The target is a NUDIX hydrolase from the Terrabacteria group, possibly just one domain of the protein. The site is a mixed polar and hydrophobic surface formed by a helix, neighboring strands and adjoining loops.

Target sequence: MTNTADELTEQTVASRQLFNGRLLGLRIDTVRLPEGMEVTREIVEHPGAAAVVPLTDDGQVLLVRQWRHPIGAPSLEIPAGTLDGSESPEACAERELCEEIGFFPGSLHRLGAVYVSPGYSDEIIHLYVASKLQPAKRQPDLDENLQTVRMTLEDAVAACADGRLSDAKTITALLLTWQRQRYPAVDRSEHDARAPA

Starting design, an 84-residue minibinder: MRRRLSFDELVDEIEEAFEEFMERKGLGEEDLEEAAEEFLEEIKGDAELLRAFVRFLAAKGISPEAIWRAYELYREAYRRERRR

This is the structural model for those sequences.
Amino acid sequence: MTNTADELTEQTVASRQLFNGRLLGLRIDTVRLPEGMEVTREIVEHPGAAAVVPLTDDGQVLLVRQWRHPIGAPSLEIPAGTLDGSESPEACAERELCEEIGFFPGSLHRLGAVYVSPGYSDEIIHLYVASKLQPAKRQPDLDENLQTVRMTLEDAVAACADGRLSDAKTITALLLTWQRQRYPAVDRSEHDARAPA
Amino acid sequence: MRRRLSFDELVDEIEEAFEEFMERKGLGEEDLEEAAEEFLEEIKGDAELLRAFVRFLAAKGISPEAIWRAYELYREAYRRERRR
């Protein structure tokens, strides 16, 4: 494919909001394609989320098992939650880690971000890995129905490949954490444009 | 406008402020939990300062009780700033 971004742009001609819920919005956009044809796009609006891989000092990851009503089943996932208005993704990741598994991170590193399903949704999930975990003695929120699951990072990575994990943000974040540990990123300050010392 | 601190810079600033606070009060390492509780009174109305202090305490492994108390105050301050 040889198209540039300008050649791919679809121009919004009109928008019509169909639904505004507590979490999601739904709109229909009429867009003009680069060739001039007008078509509709169904768009699910989401405020975004943050998710965090909790690493213990002894190389374990802490996952949560919770009911996911849309799929009618329990799901094994990293802690995650929806961004709150003015909340930064980092603050959200810290909050969800505390609320869901009762730990504060001494260190939090950004792994990146992913679009969940860009063909119809603008939901983006910011991914983090947390370490230097400090316990918090708190009761879980009353509306949370979840169980903590502990496994080594190696086992968690294997679970990404063998179907025990099926949550996209969880698989992505675990694999990025694994890659980061095996192939540490080059420090950009050391890779500065300066000549080698 | 005045330069905004990054969150990491704010964590460094809060650490310095806490150390200065301890010096002013004549408090040492044996008093860390007490010092943190007293320092929280000075910052308890500012959600971002509180969050930075939680991170500082957690990064240093200072007193689980102090971490918990600081986080509770952070959540209270955050809720007030967010609404109403």

Every structure and binding effect here comes from computed models of the complex, with nothing measured.

The binder meets the target mainly through helices 3 and 4. Helix 3 faces target Glu94, Phe104 and Gly106, while helix 4 runs from target Arg138 past Cys98 to the Asp84 loop. All changes are in the binder, and each variant is compared with the parent sequence, meaning the best design at that point.

The first variant, p.Arg51Trp/p.Trp68Gln, ranks far worse. In the parent sequence, Arg51 of helix 3 lies against target Ala91 and forms a salt bridge with Glu94, while Trp68 of helix 4 covers target Lys137 and Arg138. The variant gives up both a positive charge and a broad aromatic face, and the model cannot place it reliably. Either loss could be responsible.

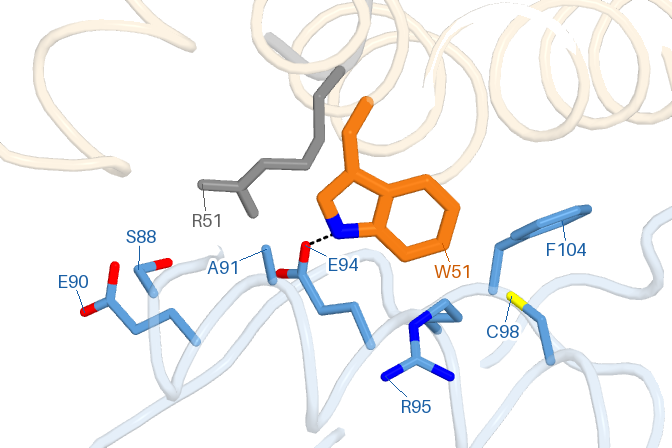
The p.Arg51Trp change near target Ala91 and Glu94, with the old side chain gray, the new one orange and target residues blue. Each close-up shows one of several predicted models, with close polar atoms joined by dashes; a bond that most other predictions lack is treated as absent in the text.

With p.Phe7Met/p.Ala58Leu, predicted binding is greatly reduced. Binder Phe7, in helix 1, only grazes target Glu94, whereas Ala58 of helix 3 sits close enough for a backbone hydrogen bond with target Gln134. Leucine may crowd that approach, but there is no dependable model of the complex to check, and Met7 may contribute.

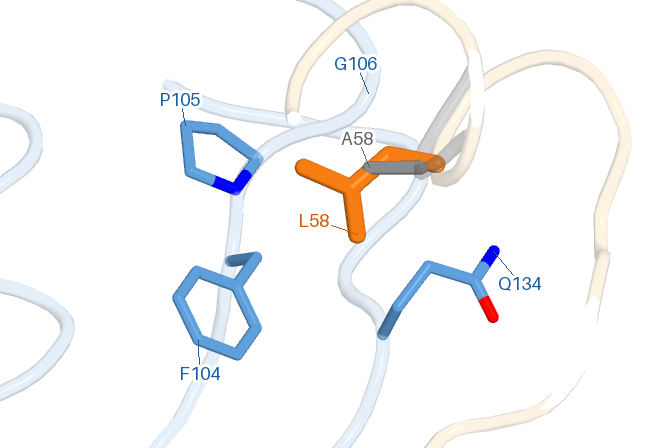
The p.Ala58Leu change, overlaid on the earlier pose, beside target Phe104 and Gln134.

Next, p.Arg82Lys comes out ahead in the prediction. Near the end of helix 4, Arg82 both packs against target Asp84 and forms a salt bridge with it. Lysine keeps the positive charge and the bridge, without the packing. The contacts do not explain the gain, but Lys82 joins the parent sequence.

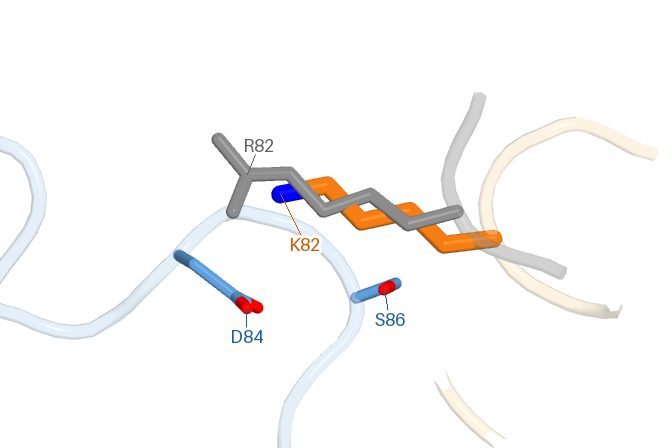
The p.Arg82Lys change beside target Asp84 and Ser86.

The calculation strongly disfavors p.Tyr71Trp. Tyr71, in the middle of helix 4, rests on target Cys98 and Phe104, a hydrophobic patch well suited to an aromatic ring. With tryptophan, the binder's position becomes uncertain. Since this is the only change, aromatic character is evidently not enough: the larger ring system may fit poorly, or the hydroxyl may be missed.

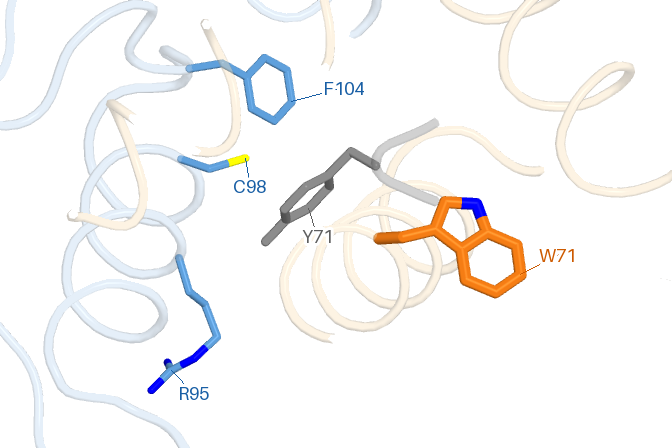
The p.Tyr71Trp change, overlaid on the earlier pose, near target Arg95, Cys98 and Phe104.

The variant p.Leu32Ala/p.Tyr78Trp falls far behind in the prediction. Leu32, in helix 2, has no lasting contact with the target. Tyr78, in helix 4, packs against target Asp84 and hydrogen bonds to Asp84 and Ser86. No convincing complex emerges. Tryptophan removes the hydroxyl and alanine might loosen the binder's own fold, but the two effects cannot be separated here.

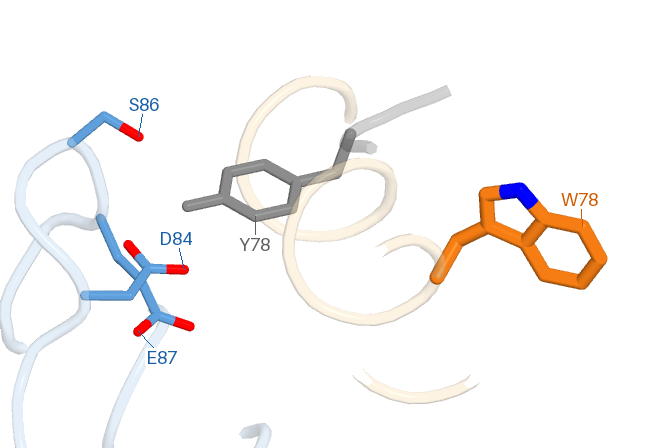
The p.Tyr78Trp change, overlaid on the earlier pose, by target Asp84, Ser86 and Glu87.

On its own, p.Arg51Ile is predicted to diminish binding sharply. Arginine offers a long stem to target Ala91 and a charged tip to Glu94. Short, branched isoleucine has no such tip, and the docking becomes unreliable, which suggests that hydrophobic contact cannot stand in for the salt bridge.

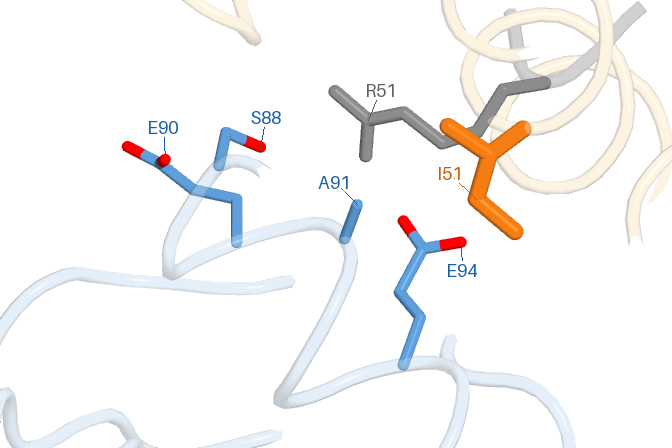
The p.Arg51Ile change facing target Glu90, Ala91 and Glu94.

One turn along helix 3, p.Arg55Met ranks much worse. In the parent sequence, Arg55 bridges to target Glu90 and Glu94 and lies over Gly106. Methionine is long and flexible but neutral, and it yields no trustworthy arrangement. The acidic face of the target helix appears to need a positive partner here.

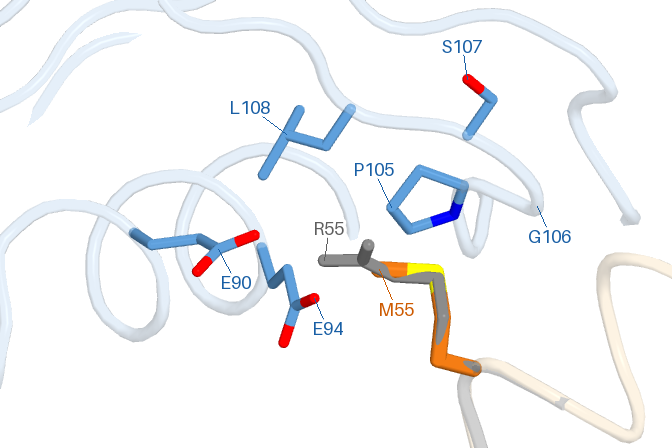
The p.Arg55Met change, overlaid on the earlier pose, near target Glu90, Glu94 and Gly106.

Tested alone, p.Arg51Trp is heavily disfavored by the calculation. Tryptophan has ample surface for target Ala91 but no charge for Glu94, and the binder finds no well-defined position. This change is therefore enough for a large predicted loss even with Trp68 intact.

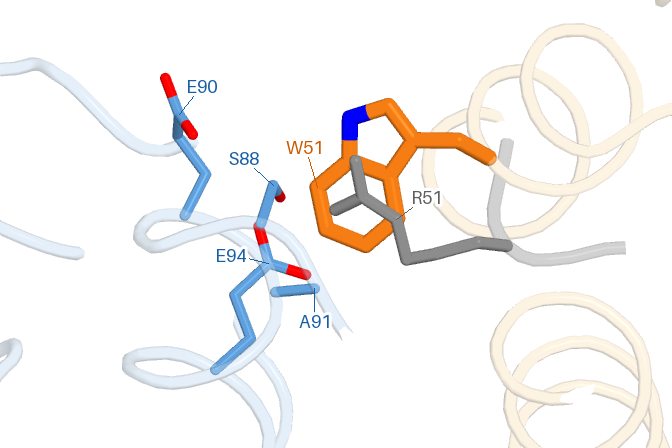
The p.Arg51Trp change beside target Ser88, Ala91 and Glu94.

For p.Asp31Gly/p.Val54Leu/p.Tyr78Trp, predicted binding is improved. Loop position 31 makes no steady target contact before or after. In helix 3, Val54 only brushes target Phe104, whereas the longer Leu54 packs against the ring. Trp78 trades tyrosine's contacts with target Asp84 and Ser86 for packing on Glu87. Nearby, binder Ile67 gains contact with target Ala136, Ile67 and Trp68 leave Phe104, and Ala58 loses its backbone hydrogen bond to Gln134.

Better hydrophobic filling by Leu54 is a plausible reason, though no change is isolated. Trp78 is tolerated here, so the earlier loss with p.Leu32Ala/p.Tyr78Trp may reflect Ala32 or the different background. All three changes enter the parent sequence.

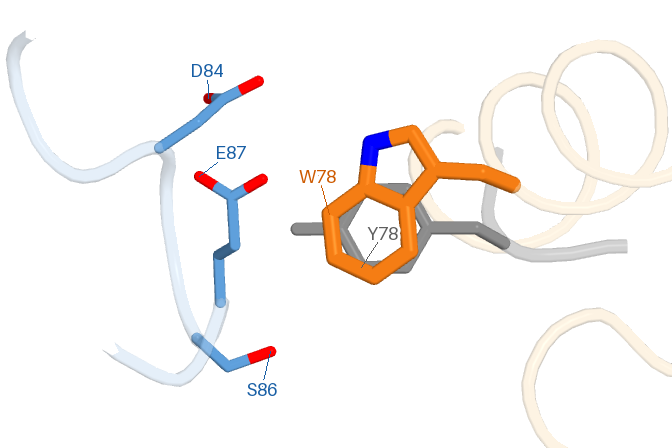
The p.Tyr78Trp change alongside target Asp84, Ser86 and Glu87.

The pair p.Arg51Asn/p.Trp68Leu ranks far below this parent sequence. Asparagine is polar but too short and uncharged to reproduce Arg51's bridge to target Glu94. Leucine cannot donate Trp68's hydrogen bond to the backbone of target Pro135, and it offers less surface to Ala136, Lys137 and Arg138. The predicted complex is too uncertain to show which matters more.

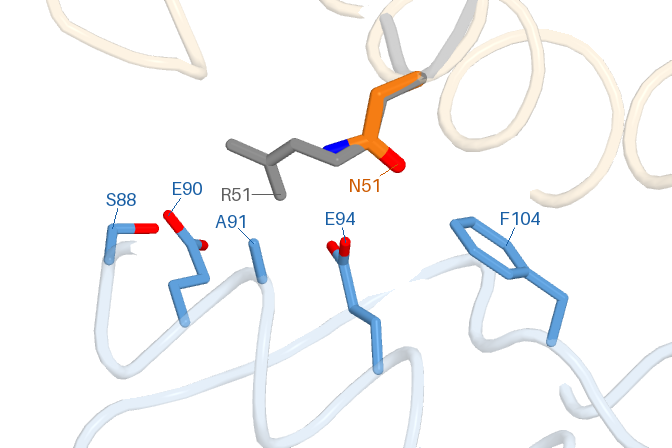
The p.Arg51Asn change, overlaid on the earlier pose, near target Ala91 and Glu94.

Predicted binding drops steeply with p.Ala58His/p.Ile67Leu/p.Trp78Arg. Binder Ala58 nestles against target Phe104 and Gln134, Ile67 of helix 4 against Gln134 and Ala136, and Trp78 against Glu87. Arginine might seem a match for that acidic loop, but the variant has no credible docked structure. Crowding by histidine or leucine's different branching could outweigh any attraction, and the arginine itself may be unhelpful.

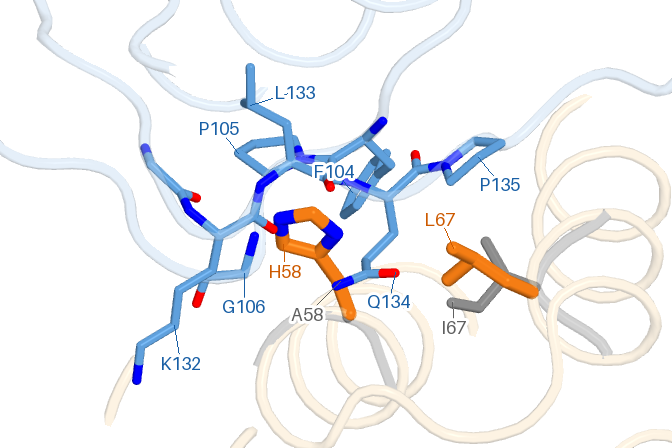
The p.Ala58His/p.Ile67Leu changes, overlaid on the earlier pose, near target Phe104, Gln134 and Pro135.

The variant p.Leu57Met/p.Trp68Tyr is predicted to boost binding greatly. Position 57, in helix 3, has no steady target contact with either residue. Tyr68 lacks tryptophan's hydrogen bond to the target Pro135 backbone but packs along the whole stretch from Pro135 to Arg138. Binder Tyr71 also gains packing and a hydrogen bond with target Glu99. The smaller ring may let helix 4 settle more snugly, or Met57 may adjust the binder from within. Both changes are carried forward.

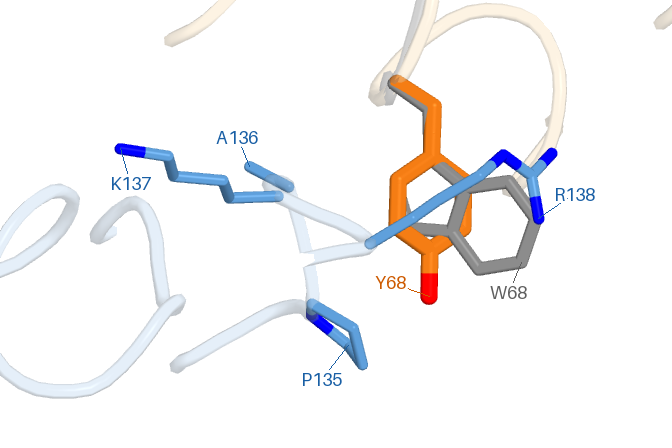
The p.Trp68Tyr change along target Pro135, Ala136, Lys137 and Arg138.

Against the updated parent sequence, p.Arg51Tyr/p.Leu54Phe/p.Tyr68Trp ranks far worse. It removes Arg51's bridge to target Glu94, puts a rigid ring where Leu54 meets target Phe104, and restores the bulkier residue beside target Pro135 to Arg138. The model cannot settle on a binding mode. Losing Arg51 could suffice, so this says little about the other two changes.

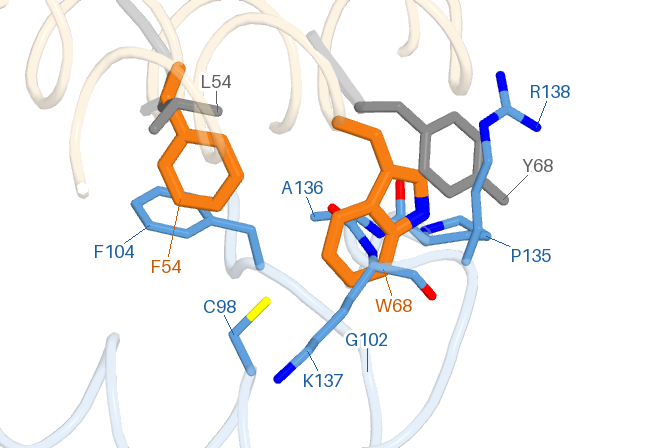
The p.Tyr68Trp/p.Leu54Phe changes, overlaid on the earlier pose, near target Phe104 and Pro135 to Arg138.

The calculation puts p.Arg51Ala/p.Ala58Ser/p.Ile67Met far behind as well. Alanine cannot reach target Glu94 as Arg51 does. Serine adds a hydroxyl where Ala58 touches target Phe104 and Gln134, and flexible methionine replaces Ile67 against Gln134 and Ala136. With no reliable placement to inspect, the missing arginine is again the leading suspect.

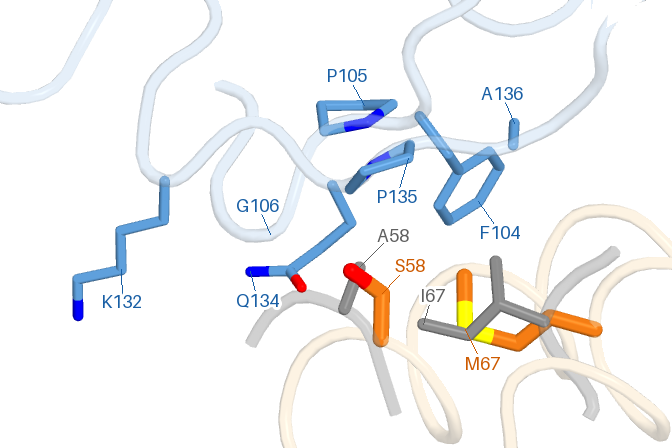
The p.Ala58Ser/p.Ile67Met changes near target Phe104, Gln134 and Ala136.

With p.Arg55Asn, predicted binding is much reduced. Arg55's salt bridge to target Glu94 and its packing on Gly106 give way to glancing contacts with Glu94, Phe104 and Arg194. The effect spreads: binder Ala58 leaves target Gln134, Ala59 leaves Gly106, and binder Glu65 loses a salt bridge to target Arg138. Since neither methionine nor asparagine substitutes, Arg55 probably uses charge and reach together to hold the binder in register.

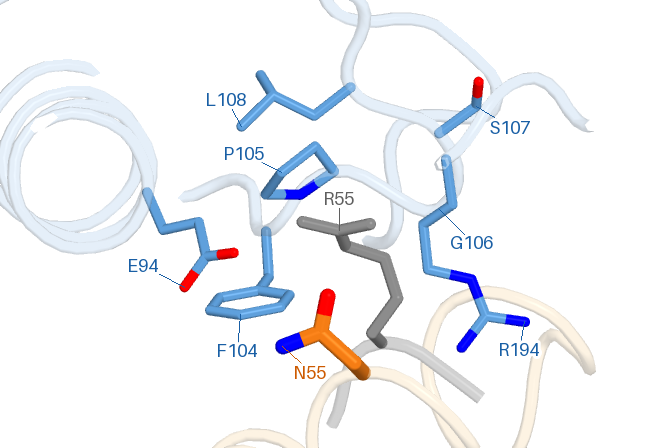
The p.Arg55Asn change near target Glu94, Phe104, Gly106 and Arg194.

The combination p.Arg51Tyr/p.Leu54Tyr/p.Tyr71Asp is strongly disfavored by the calculation, and its docking is unresolved. Besides dropping Arg51's bridge to target Glu94, it swaps Leu54 for a larger, more polar ring against target Phe104. It also removes Tyr71's ring from target Cys98 and Phe104 and puts a negative charge where the tyrosine hydrogen bonds to Glu99. Any of these could hurt.

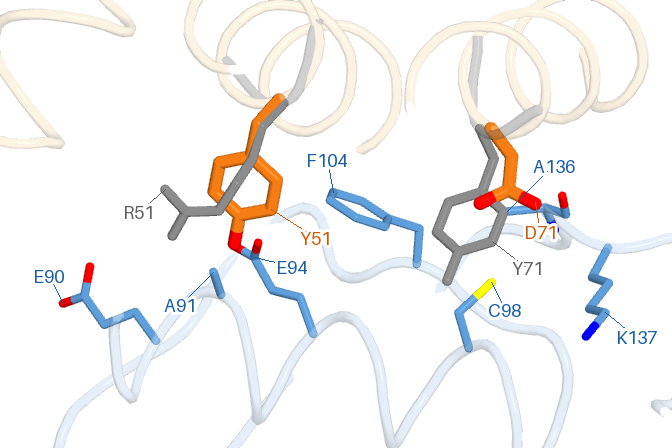
The p.Tyr71Asp/p.Arg51Tyr changes, overlaid on the earlier pose, near target Glu94, Cys98 and Phe104.

In the prediction, p.Phe7Arg/p.Arg75His comes out far behind. Binder Phe7 just skims target Glu90 and Glu94, and Arg75 of helix 4 lies against target Arg95 despite their like charges. On paper, the changes add an attraction and ease a repulsion, yet no dependable complex results. Phe7 may support the binder's fold, or Arg75's packing may be worth its electrostatic cost.

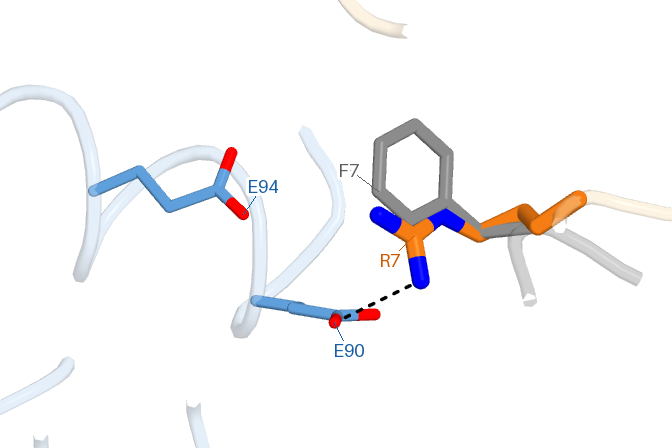
The p.Phe7Arg change near target Glu90 and Glu94.

The variant p.Ala58His/p.Trp78His ranks much worse. Histidine is considerably larger than Ala58, which fits against target Phe104 and Gln134, and smaller than Trp78, which in this parent sequence rests on target Asp84. The binder's placement is again doubtful. Every variant that enlarges position 58 fares poorly, consistent with a tight space, although each carries other changes.

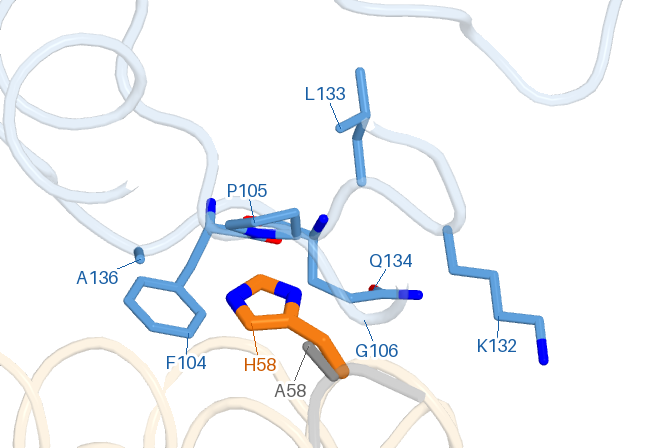
The p.Ala58His change, overlaid on the earlier pose, near target Phe104, Gly106 and Gln134.

The best design overall is p.Asp31Gly/p.Val54Leu/p.Leu57Met/p.Trp68Tyr/p.Tyr78Trp/p.Arg82Lys. It ranks far better than the start and has a confidently predicted interface.

Final sequence: MRRRLSFDELVDEIEEAFEEFMERKGLGEEGLEEAAEEFLEEIKGDAELLRAFLRFMAAKGISPEAIYRAYELYREAWRREKRR

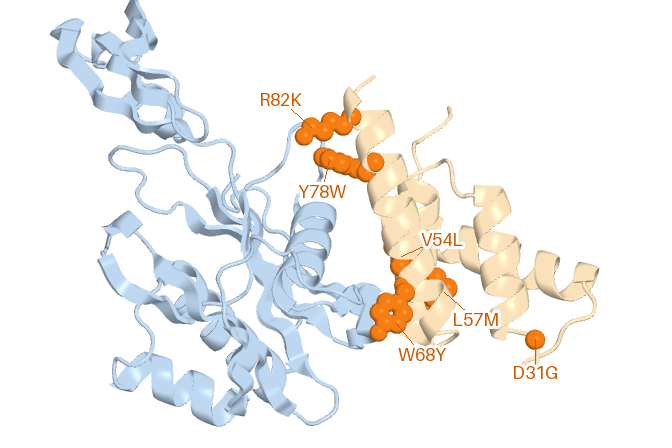
The whole final complex, with the target pale blue, the binder pale orange and side chains that differ from the start as orange spheres.

For this target, the predictions most clearly favor long, positive side chains at binder positions 51 and 55, where both arginines pair with target Glu94. They also favor Tyr71, which covers target Cys98 and Phe104 and hydrogen bonds to Glu99. At the edge, Lys82 is preferred over arginine opposite target Asp84.

Support for the rest comes only from combined changes. It points to leucine at binder position 54 against target Phe104, a small residue at 58, and Ile67 against target Gln134 and Ala136. It also points to tyrosine at 68 along target Pro135 to Arg138, with Met57 behind the interface, and a large aromatic at 78 by the acidic loop.

The predictions argue against neutral replacements for Arg51 or Arg55, tryptophan at 71 and, less firmly, added bulk at 58. They also counsel caution about changing Phe7 or Arg75 on charge arguments alone.